User: The target is a DUF4251 domain-containing protein from a Sphingobacteriales bacterium.

Target sequence: MKRKLLSTALAVCLLSLHSFSQEINFRSAKEKEVNKKTLFSSAAERISITTNQIQNLFSLPTGKGTSIRFAGNLQLVGQVVTNEQQPNLQTFTMKCTNYPGALLTISKVTLQDGSVMYTGAILNHQSKDIIMLEKDDAGNYAWQKKNLSELIQD

Starting minibinder sequence: MSKIKEKIIFEDEDGKKLIKYVITEELEKDGKTTEKKFALTIFLDDDWDDEEELQEIAKAIARSVLQ

This is the structural model for those sequences.
Amino acid sequence: MKRKLLSTALAVCLLSLHSFSQEINFRSAKEKEVNKKTLFSSAAERISITTNQIQNLFSLPTGKGTSIRFAGNLQLVGQVVTNEQQPNLQTFTMKCTNYPGALLTISKVTLQDGSVMYTGAILNHQSKDIIMLEKDDAGNYAWQKKNLSELIQD
Amino acid sequence: MSKIKEKIIFEDEDGKKLIKYVITEELEKDGKTTEKKFALTIFLDDDWDDEEELQEIAKAIARSVLQ
Repeated sequence: MKRKLLSTALAVCLLSLHSFSQEINFRSAKEKEVNKKTLFSSAAERISITTNQIQNLFSLPTGKGTSIRFAGNLQLVGQVVTNEQQPNLQTFTMKCTNYPGALLTISKVTLQDGSVMYTGAILNHQSKDIIMLEKDDAGNYAWQKKNLSELIQD
Repeated sequence: MSKIKEKIIFEDEDGKKLIKYVITEELEKDGKTTEKKFALTIFLDDDWDDEEELQEIAKAIARSVLQ
């Protein structure tokens, strides 16, 4: 009885030391996963969007629940928080409920030459993925999924 | 030649705090000045409560857009 208990105690100590070493490595991978999650995995990697679709977002009233459906299996459900209209800068933000903690933000910028540029993102500060509004060489806009770590540099 | 101007604006409207991050880049090309502008507006609440982290993220997004 005592020899089995002593062997069990030694095995538990060795397992604890081995588990501590494996737990350190496992906790490091676990902490990366816990600290950063993938929020937009169900959405397509790139989703075309027209300037008319972007402009129509600025017609949505604040304080109302709303649903915005984009192509590529991306739908945002939530509440418009800001919709500010200034001569050269219009801003729109929406707090999402179907992607908890996510924010949609879009700006319409009127440049000095009178041309219009849209900028925007769909982001959550606790996720490792982000969706950015990008314009290609032909002038077409799209939602593009990216890793947030690719944007944040040392 | 390009010039980059950064502006971070804190707005407090009736218990709601907003961070507006605005970057303007002016580029000289073919004797003409052209402009790129990026703006990101975030509101602070229970889900977005770390102002320094939000500013870092906003700057990273803006740099990616402006290259």

Advisor: Every structure and binding outcome here is a computed prediction, not a measurement.

User: The first candidate makes K37L, R63K and V65Q in the binder. How does it fare?

Advisor: At the start, K37 rests against target V109, R63 has no stable partner, and V65 grazes target M132. The candidate is predicted to bind far more tightly and becomes the working design.

L37 meets target L89, and K63 hydrogen-bonds to the backbone of target D154. From the helix, Q65 lies against target T119 and M132 and hydrogen-bonds to the backbone of G120 and L133. The binder also shifts, bringing its D12 and D14 into salt bridges with target K95. Glutamine's amide plausibly helps by making bonds that valine cannot, though no substitution can be credited alone.

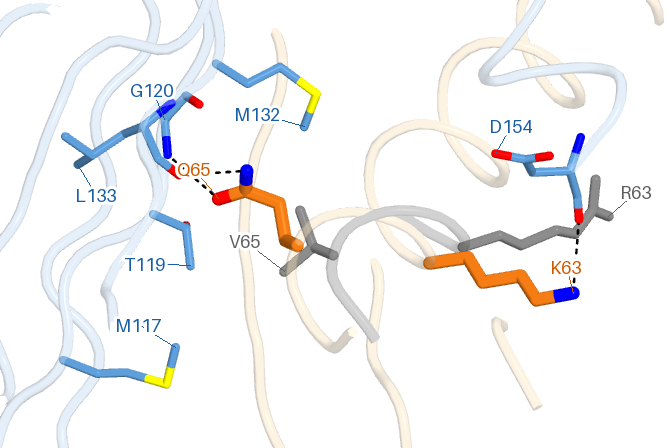
V65Q and R63K are shown near target T119, G120, M132, L133 and D154, with old side chains gray, new ones orange and target residues blue. Dashes in these pictures mark polar contacts in a single prediction; a bond that most other predictions lack is treated as absent in the text.

User: What does S64E do?

Advisor: S64, on the helix, touches target M132. Predicted binding is improved, and the substitution joins the working design. E64 keeps that contact, reaches target L151 and forms a salt bridge with K146. The added reach and charge pairing seem to outweigh the like charge of nearby target E134.

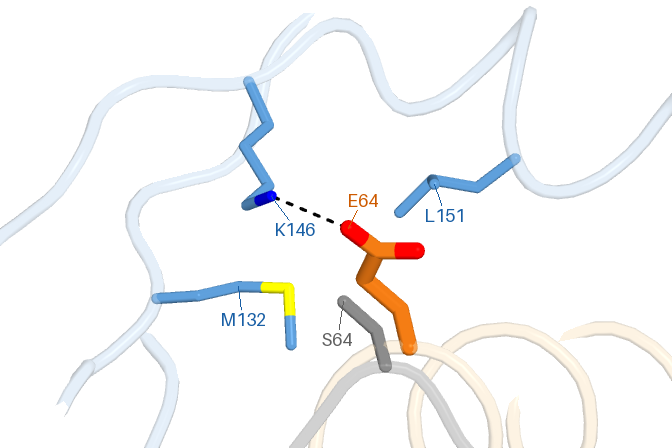
S64E is shown with target M132, K146 and L151.

User: And I61V, in the same helix?

Advisor: I61 sits against target I130, M132 and L148. Predicted binding is essentially unchanged, so isoleucine stays. Valine keeps the first two contacts and loses L148, suggesting that this hydrophobic patch tolerates a slightly smaller side chain.

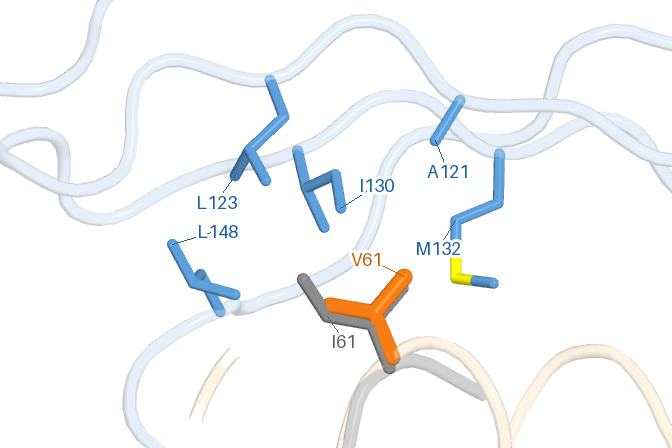
I61V appears among target A121, L123, I130, M132 and L148.

User: What about D12E, L40S and A60Y together?

Advisor: D12, on the first strand, pairs with target K95; L40, on the third, contacts target L123; and A60, on the helix, brushes target L151 and I152. This candidate ranks far worse and is dropped. It has no reliable modelled placement, so contacts cannot explain the result. Tyrosine may crowd the helix against the target, or serine may give up useful hydrophobic packing.

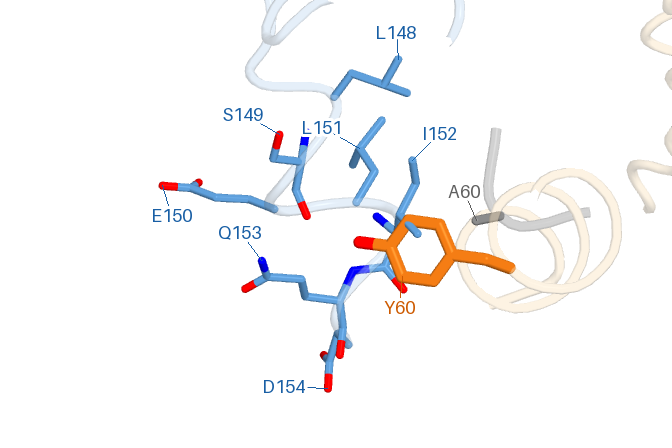
A60Y is overlaid on the working design's pose near target L148, L151 and I152.

User: How does the combination K36Q, E64R and Q65V compare?

Advisor: K36, on the third strand, touches target M117, E64 pairs with target K146, and Q65 bonds to the target backbone. The candidate comes out behind in the prediction and is not kept. Q36 moves to target L111. R64 still touches target M132 and L151 but has no salt bridge, while V65 retains only target T119. Losing the helix's polar links is a likely cause.

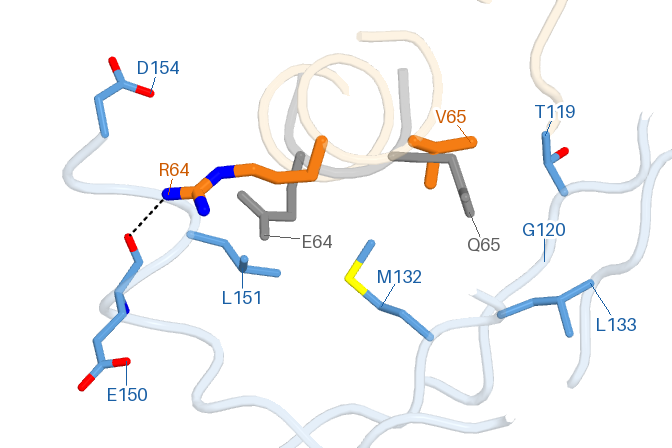
E64R and Q65V are drawn with target T119, G120, M132, L133 and L151.

User: What happens with F38Y, F43P and I61F?

Advisor: On the third strand, F38 skims target T119, G120 and A121, and F43 lies against target K95, G101 and L103. I61 occupies its hydrophobic patch. Predicted binding is greatly reduced, so the working design stands.

Y38 makes only glancing contacts. P43 keeps target L103 and gains a backbone bond to H125, but leaves K95 and G101. F61 trades target I130 and L148 for G120 and A121. Proline may distort the strand, and the ring at 61 may be too bulky, but their effects cannot be separated.

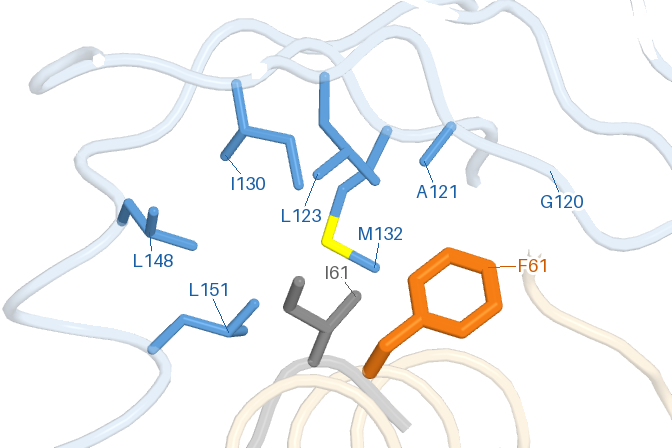
I61F is shown with target G120, A121, I130, M132 and L148.

User: And D14Y, F38T and T41Y?

Advisor: Loop residue D14 pairs with target K95, F38 lightly touches the area around target T119, and T41 contacts target T93 while making a backbone bond to T105. The set is computed to be unfavorable and is left out.

Y14 touches target Q79 in place of the salt bridge, T38 hydrogen-bonds to target T119, and Y41 to target E84 and T91. The binder shifts, losing packing against target V81, L89 and V109. The new bonds apparently do not repay those losses.

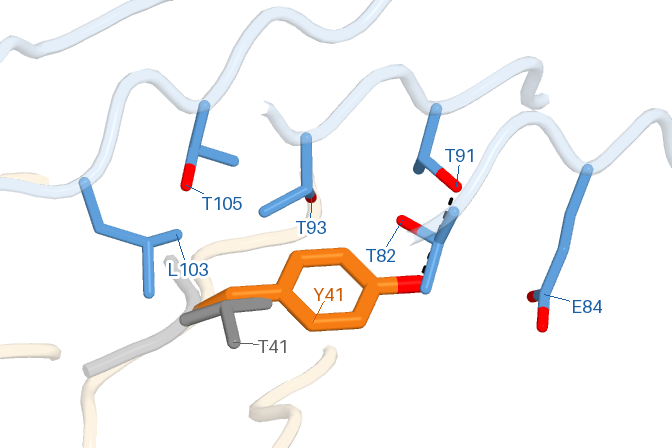
T41Y appears with target T82, E84, T91, T93 and T105.

User: What about D47E?

Advisor: D47 sits in a loop with no lasting target contact. The candidate ranks about the same, and aspartate stays. Glutamate finds no partner either, which probably explains the indifference.

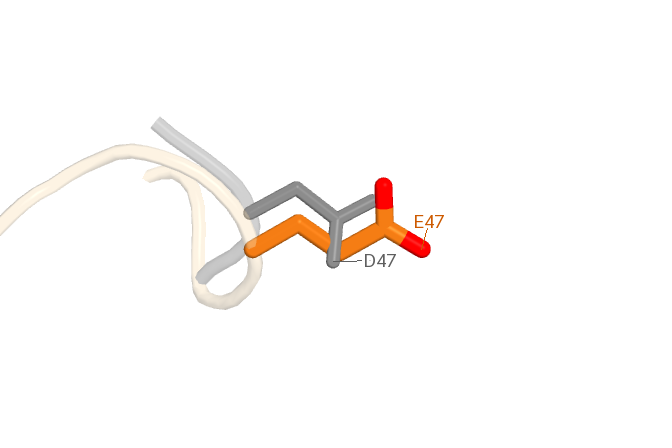
D47E is shown with no target residue close enough to draw.

User: How does L40A fare?

Advisor: L40 leans on target L123. The alanine version is predicted to bind more weakly, so leucine remains. A40 makes a backbone hydrogen bond to target S107 but no longer reaches L123, and binder V22 loses target L89. A methyl group seems too small to replace leucine's packing.

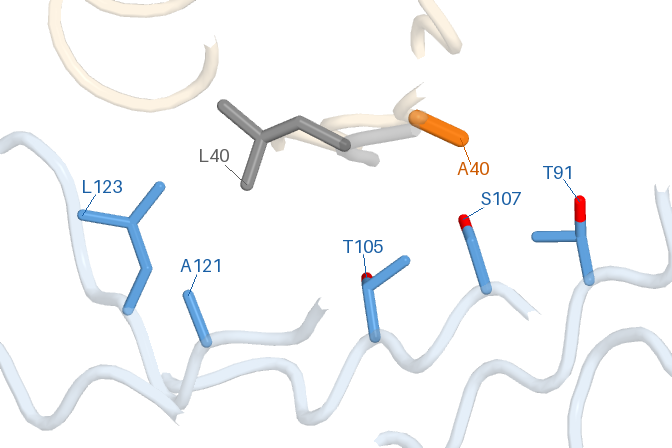
L40A is drawn near target T105, S107, A121 and L123.

User: What do F43K, I57E and I61F do?

Advisor: F43 covers target K95, G101 and L103. On the helix, I57 touches target I152, and I61 target I130, M132 and L148. The candidate falls far behind in the prediction and is discarded. No dependable bound arrangement emerges, so any reason is tentative: two hydrophobic contact residues become charged, and K43 could repel target K95.

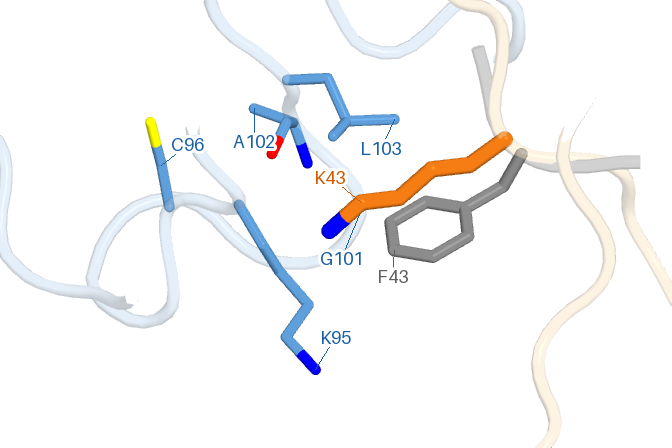
F43K is overlaid on the working design's pose beside target K95, G101 and L103.

User: And E6Q, L37I and F43H?

Advisor: E6, on the first strand, grazes target Q86, L37 contacts target L89 and V109, and F43 holds its place by target K95 and L103. This set ranks far worse and is not adopted.

Q6 has no stable partner, and I37 keeps only target V109. H43 moves to target V81, hydrogen-bonding to T82 and T93. The binder shifts and its D12 loses the salt bridge. The more polar ring may favor a different site, though the other substitutions could contribute.

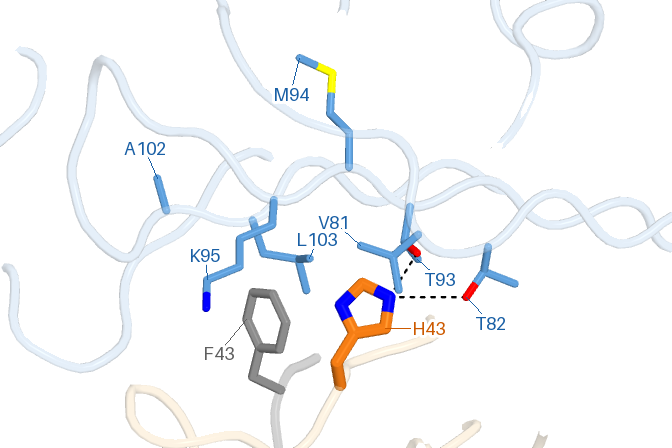
F43H is shown with target V81, T82, T93, K95 and L103.

User: What about A39M, L40M and Q65I?

Advisor: A39 makes light contact around target T105 and S107, L40 touches target L123, and Q65 bonds to the backbone of target G120 and L133. Predicted binding is sharply reduced, and none is carried forward.

In a shifted pose, M39 reaches target L89 and T91, but M40 only skims target T105 and L123. I65 touches target T119 without the hydrogen bonds. That fits a role for the glutamine amide, without isolating it.

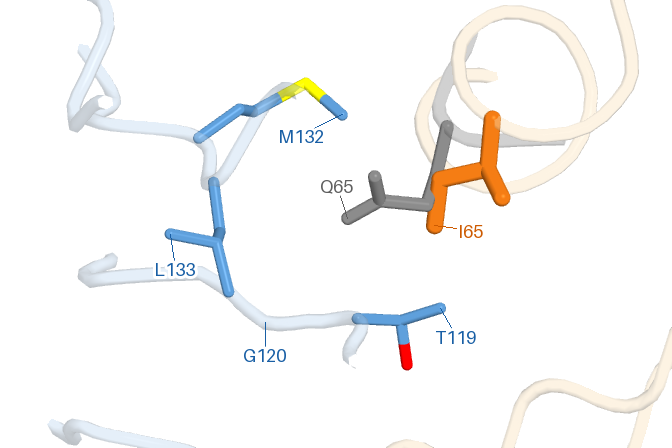
Q65I appears with target T119, G120, M132 and L133.

User: How do E6K, F43I and D49E compare?

Advisor: E6 brushes target Q86, F43 lies on target K95, G101 and L103, and loop residue D49 hydrogen-bonds to target H125. The combination is computed to be strongly unfavorable, leaving the working design as it is. Neither K6 nor E49 holds a contact, and I43 touches target V81 and L103. A branched side chain may replace the flat ring poorly, and the lost H125 bond may also matter.

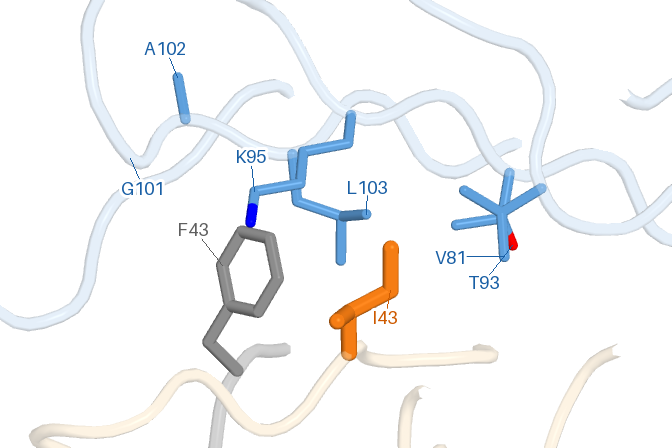
F43I is drawn with target V81, K95, G101 and L103.

User: What happens with W48L, D49S and E64K?

Advisor: Loop residue W48 contacts target K32 and Q126, D49 bonds to target H125, and E64 pairs with target K146. The candidate ranks far worse and is set aside. Its position on the target is too uncertain to read contacts from. Placing lysine beside target K146 is a plausible cause, as is disturbing the bond to H125.

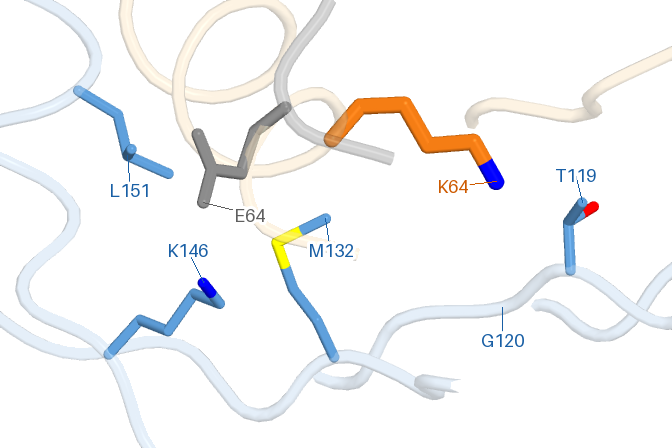
E64K is overlaid on the working design's pose near target M132, K146 and L151.

User: And L27V, I42L and W48L?

Advisor: L27, on the second strand, has no regular target contact. I42, on the third, touches target L123 and H125, and W48 meets target K32 and Q126. This candidate comes out ahead in the prediction and becomes the working design.

V27 remains unengaged, L42 keeps target L123, and L48 just grazes target Q126. Binder K20 and F38 gain packing on target T91 and T119, respectively, while binder L40 loses L123. These contacts do not clearly explain the gain, but they come with W48L, suggesting that it was not by itself the previous candidate's problem.

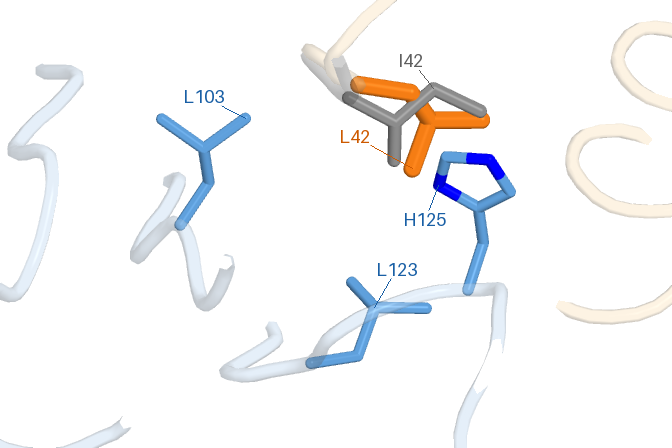
I42L is shown with target L103, L123 and H125.

User: What does E13F do?

Advisor: E13, in the loop between binder D12 and D14, only brushes target G63. The candidate is predicted to bind far more weakly, so glutamate stays. F13 settles on target V81, while binder F10 loses target V81 and T82, and D12 loses its salt bridge to target K95. The new ring seems to compete for an occupied surface and displace existing contacts.

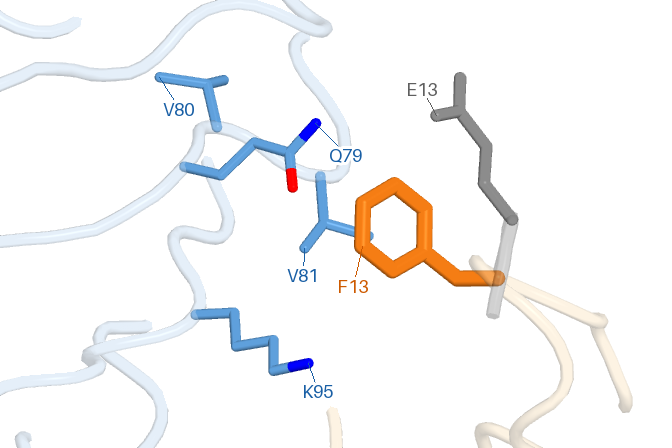
E13F is shown near target Q79, V81 and K95, with the old binder overlaid on the new pose.

User: How does D47E fare in this working design?

Advisor: D47 still lacks a stable target partner. Predicted binding is again about level, and the substitution is not kept. E47 makes no lasting contact either, so the extra length appears irrelevant.

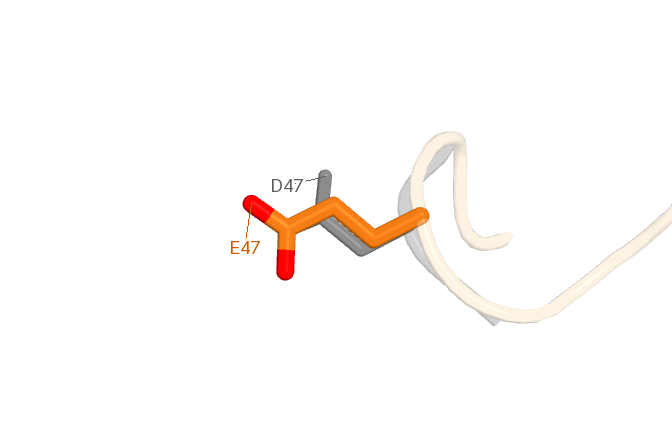
D47E appears with no target residue near enough to include.

User: And I61V in this background?

Advisor: Here I61 touches target I130 and L148. The two versions rank about equally, and isoleucine is retained. V61 contacts target I130 and M132, and binder L40 regains target L123. Small packing adjustments may offset the missing methyl group.

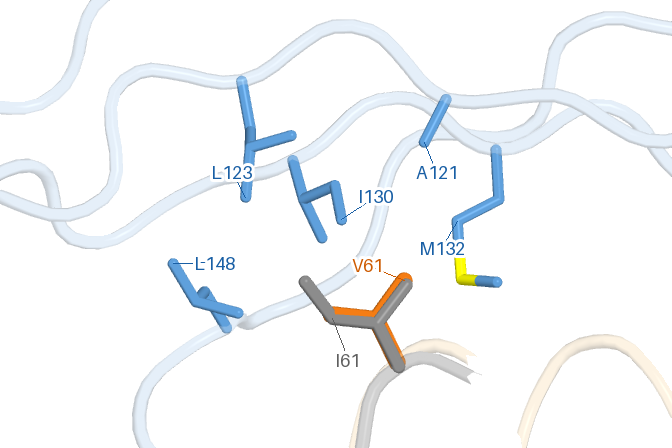
I61V is drawn with target L123, I130, M132 and L148.

User: Which design is best overall, and what does this target want from a binder?

Advisor: The best-ranked design carries L27V, K37L, I42L, W48L, R63K, S64E and V65Q. It is predicted to bind far more tightly than the start, with a confidently modelled interface.

Final sequence: MSKIKEKIIFEDEDGKKLIKYVITEEVEKDGKTTEKLFALTLFLDDDLDDEEELQEIAKAIAKEQLQ

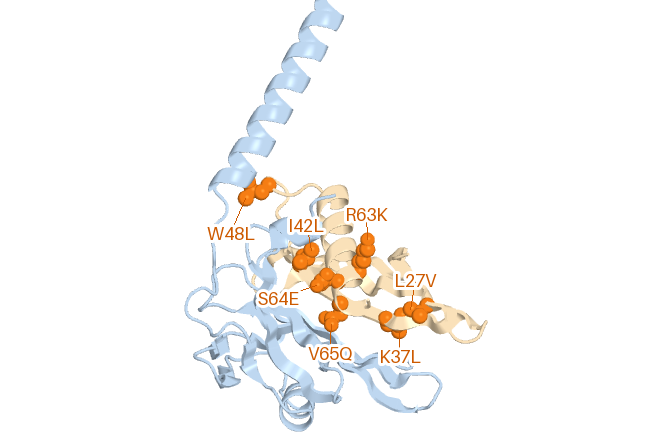
The whole final complex is shown with the target pale blue, the binder pale orange and side chains that differ from the start as orange spheres.

The predictions favor a third strand that bonds through the backbone of T41 to target T105 and presents hydrophobic side chains: L37 to target L89 and V109, L42 to target L123, and F43 to target K95, G101 and L103. Every candidate replacing F43 ranks far worse, though each carries other substitutions too. Leucine is preferred to alanine at binder position 40.

On the helix, they favor isoleucine or valine at 61 against target I130, glutamate at 64 opposite target K146, and probably glutamine at 65 to bond with the target backbone. Elsewhere, binder F10 covers target V81 and T82, binder D12 and D14 pair with target K95, binder K20 pairs with target E84, and binder D49 bonds to target H125.

The predictions argue against phenylalanine at binder position 13. Less directly, from combined substitutions, they also disfavor a positive charge at 64, a branched hydrophobic residue at 65, charges at 43 or 57, and large rings at 60 or 61. Extra contacts appear to be worth having only when the main existing ones survive.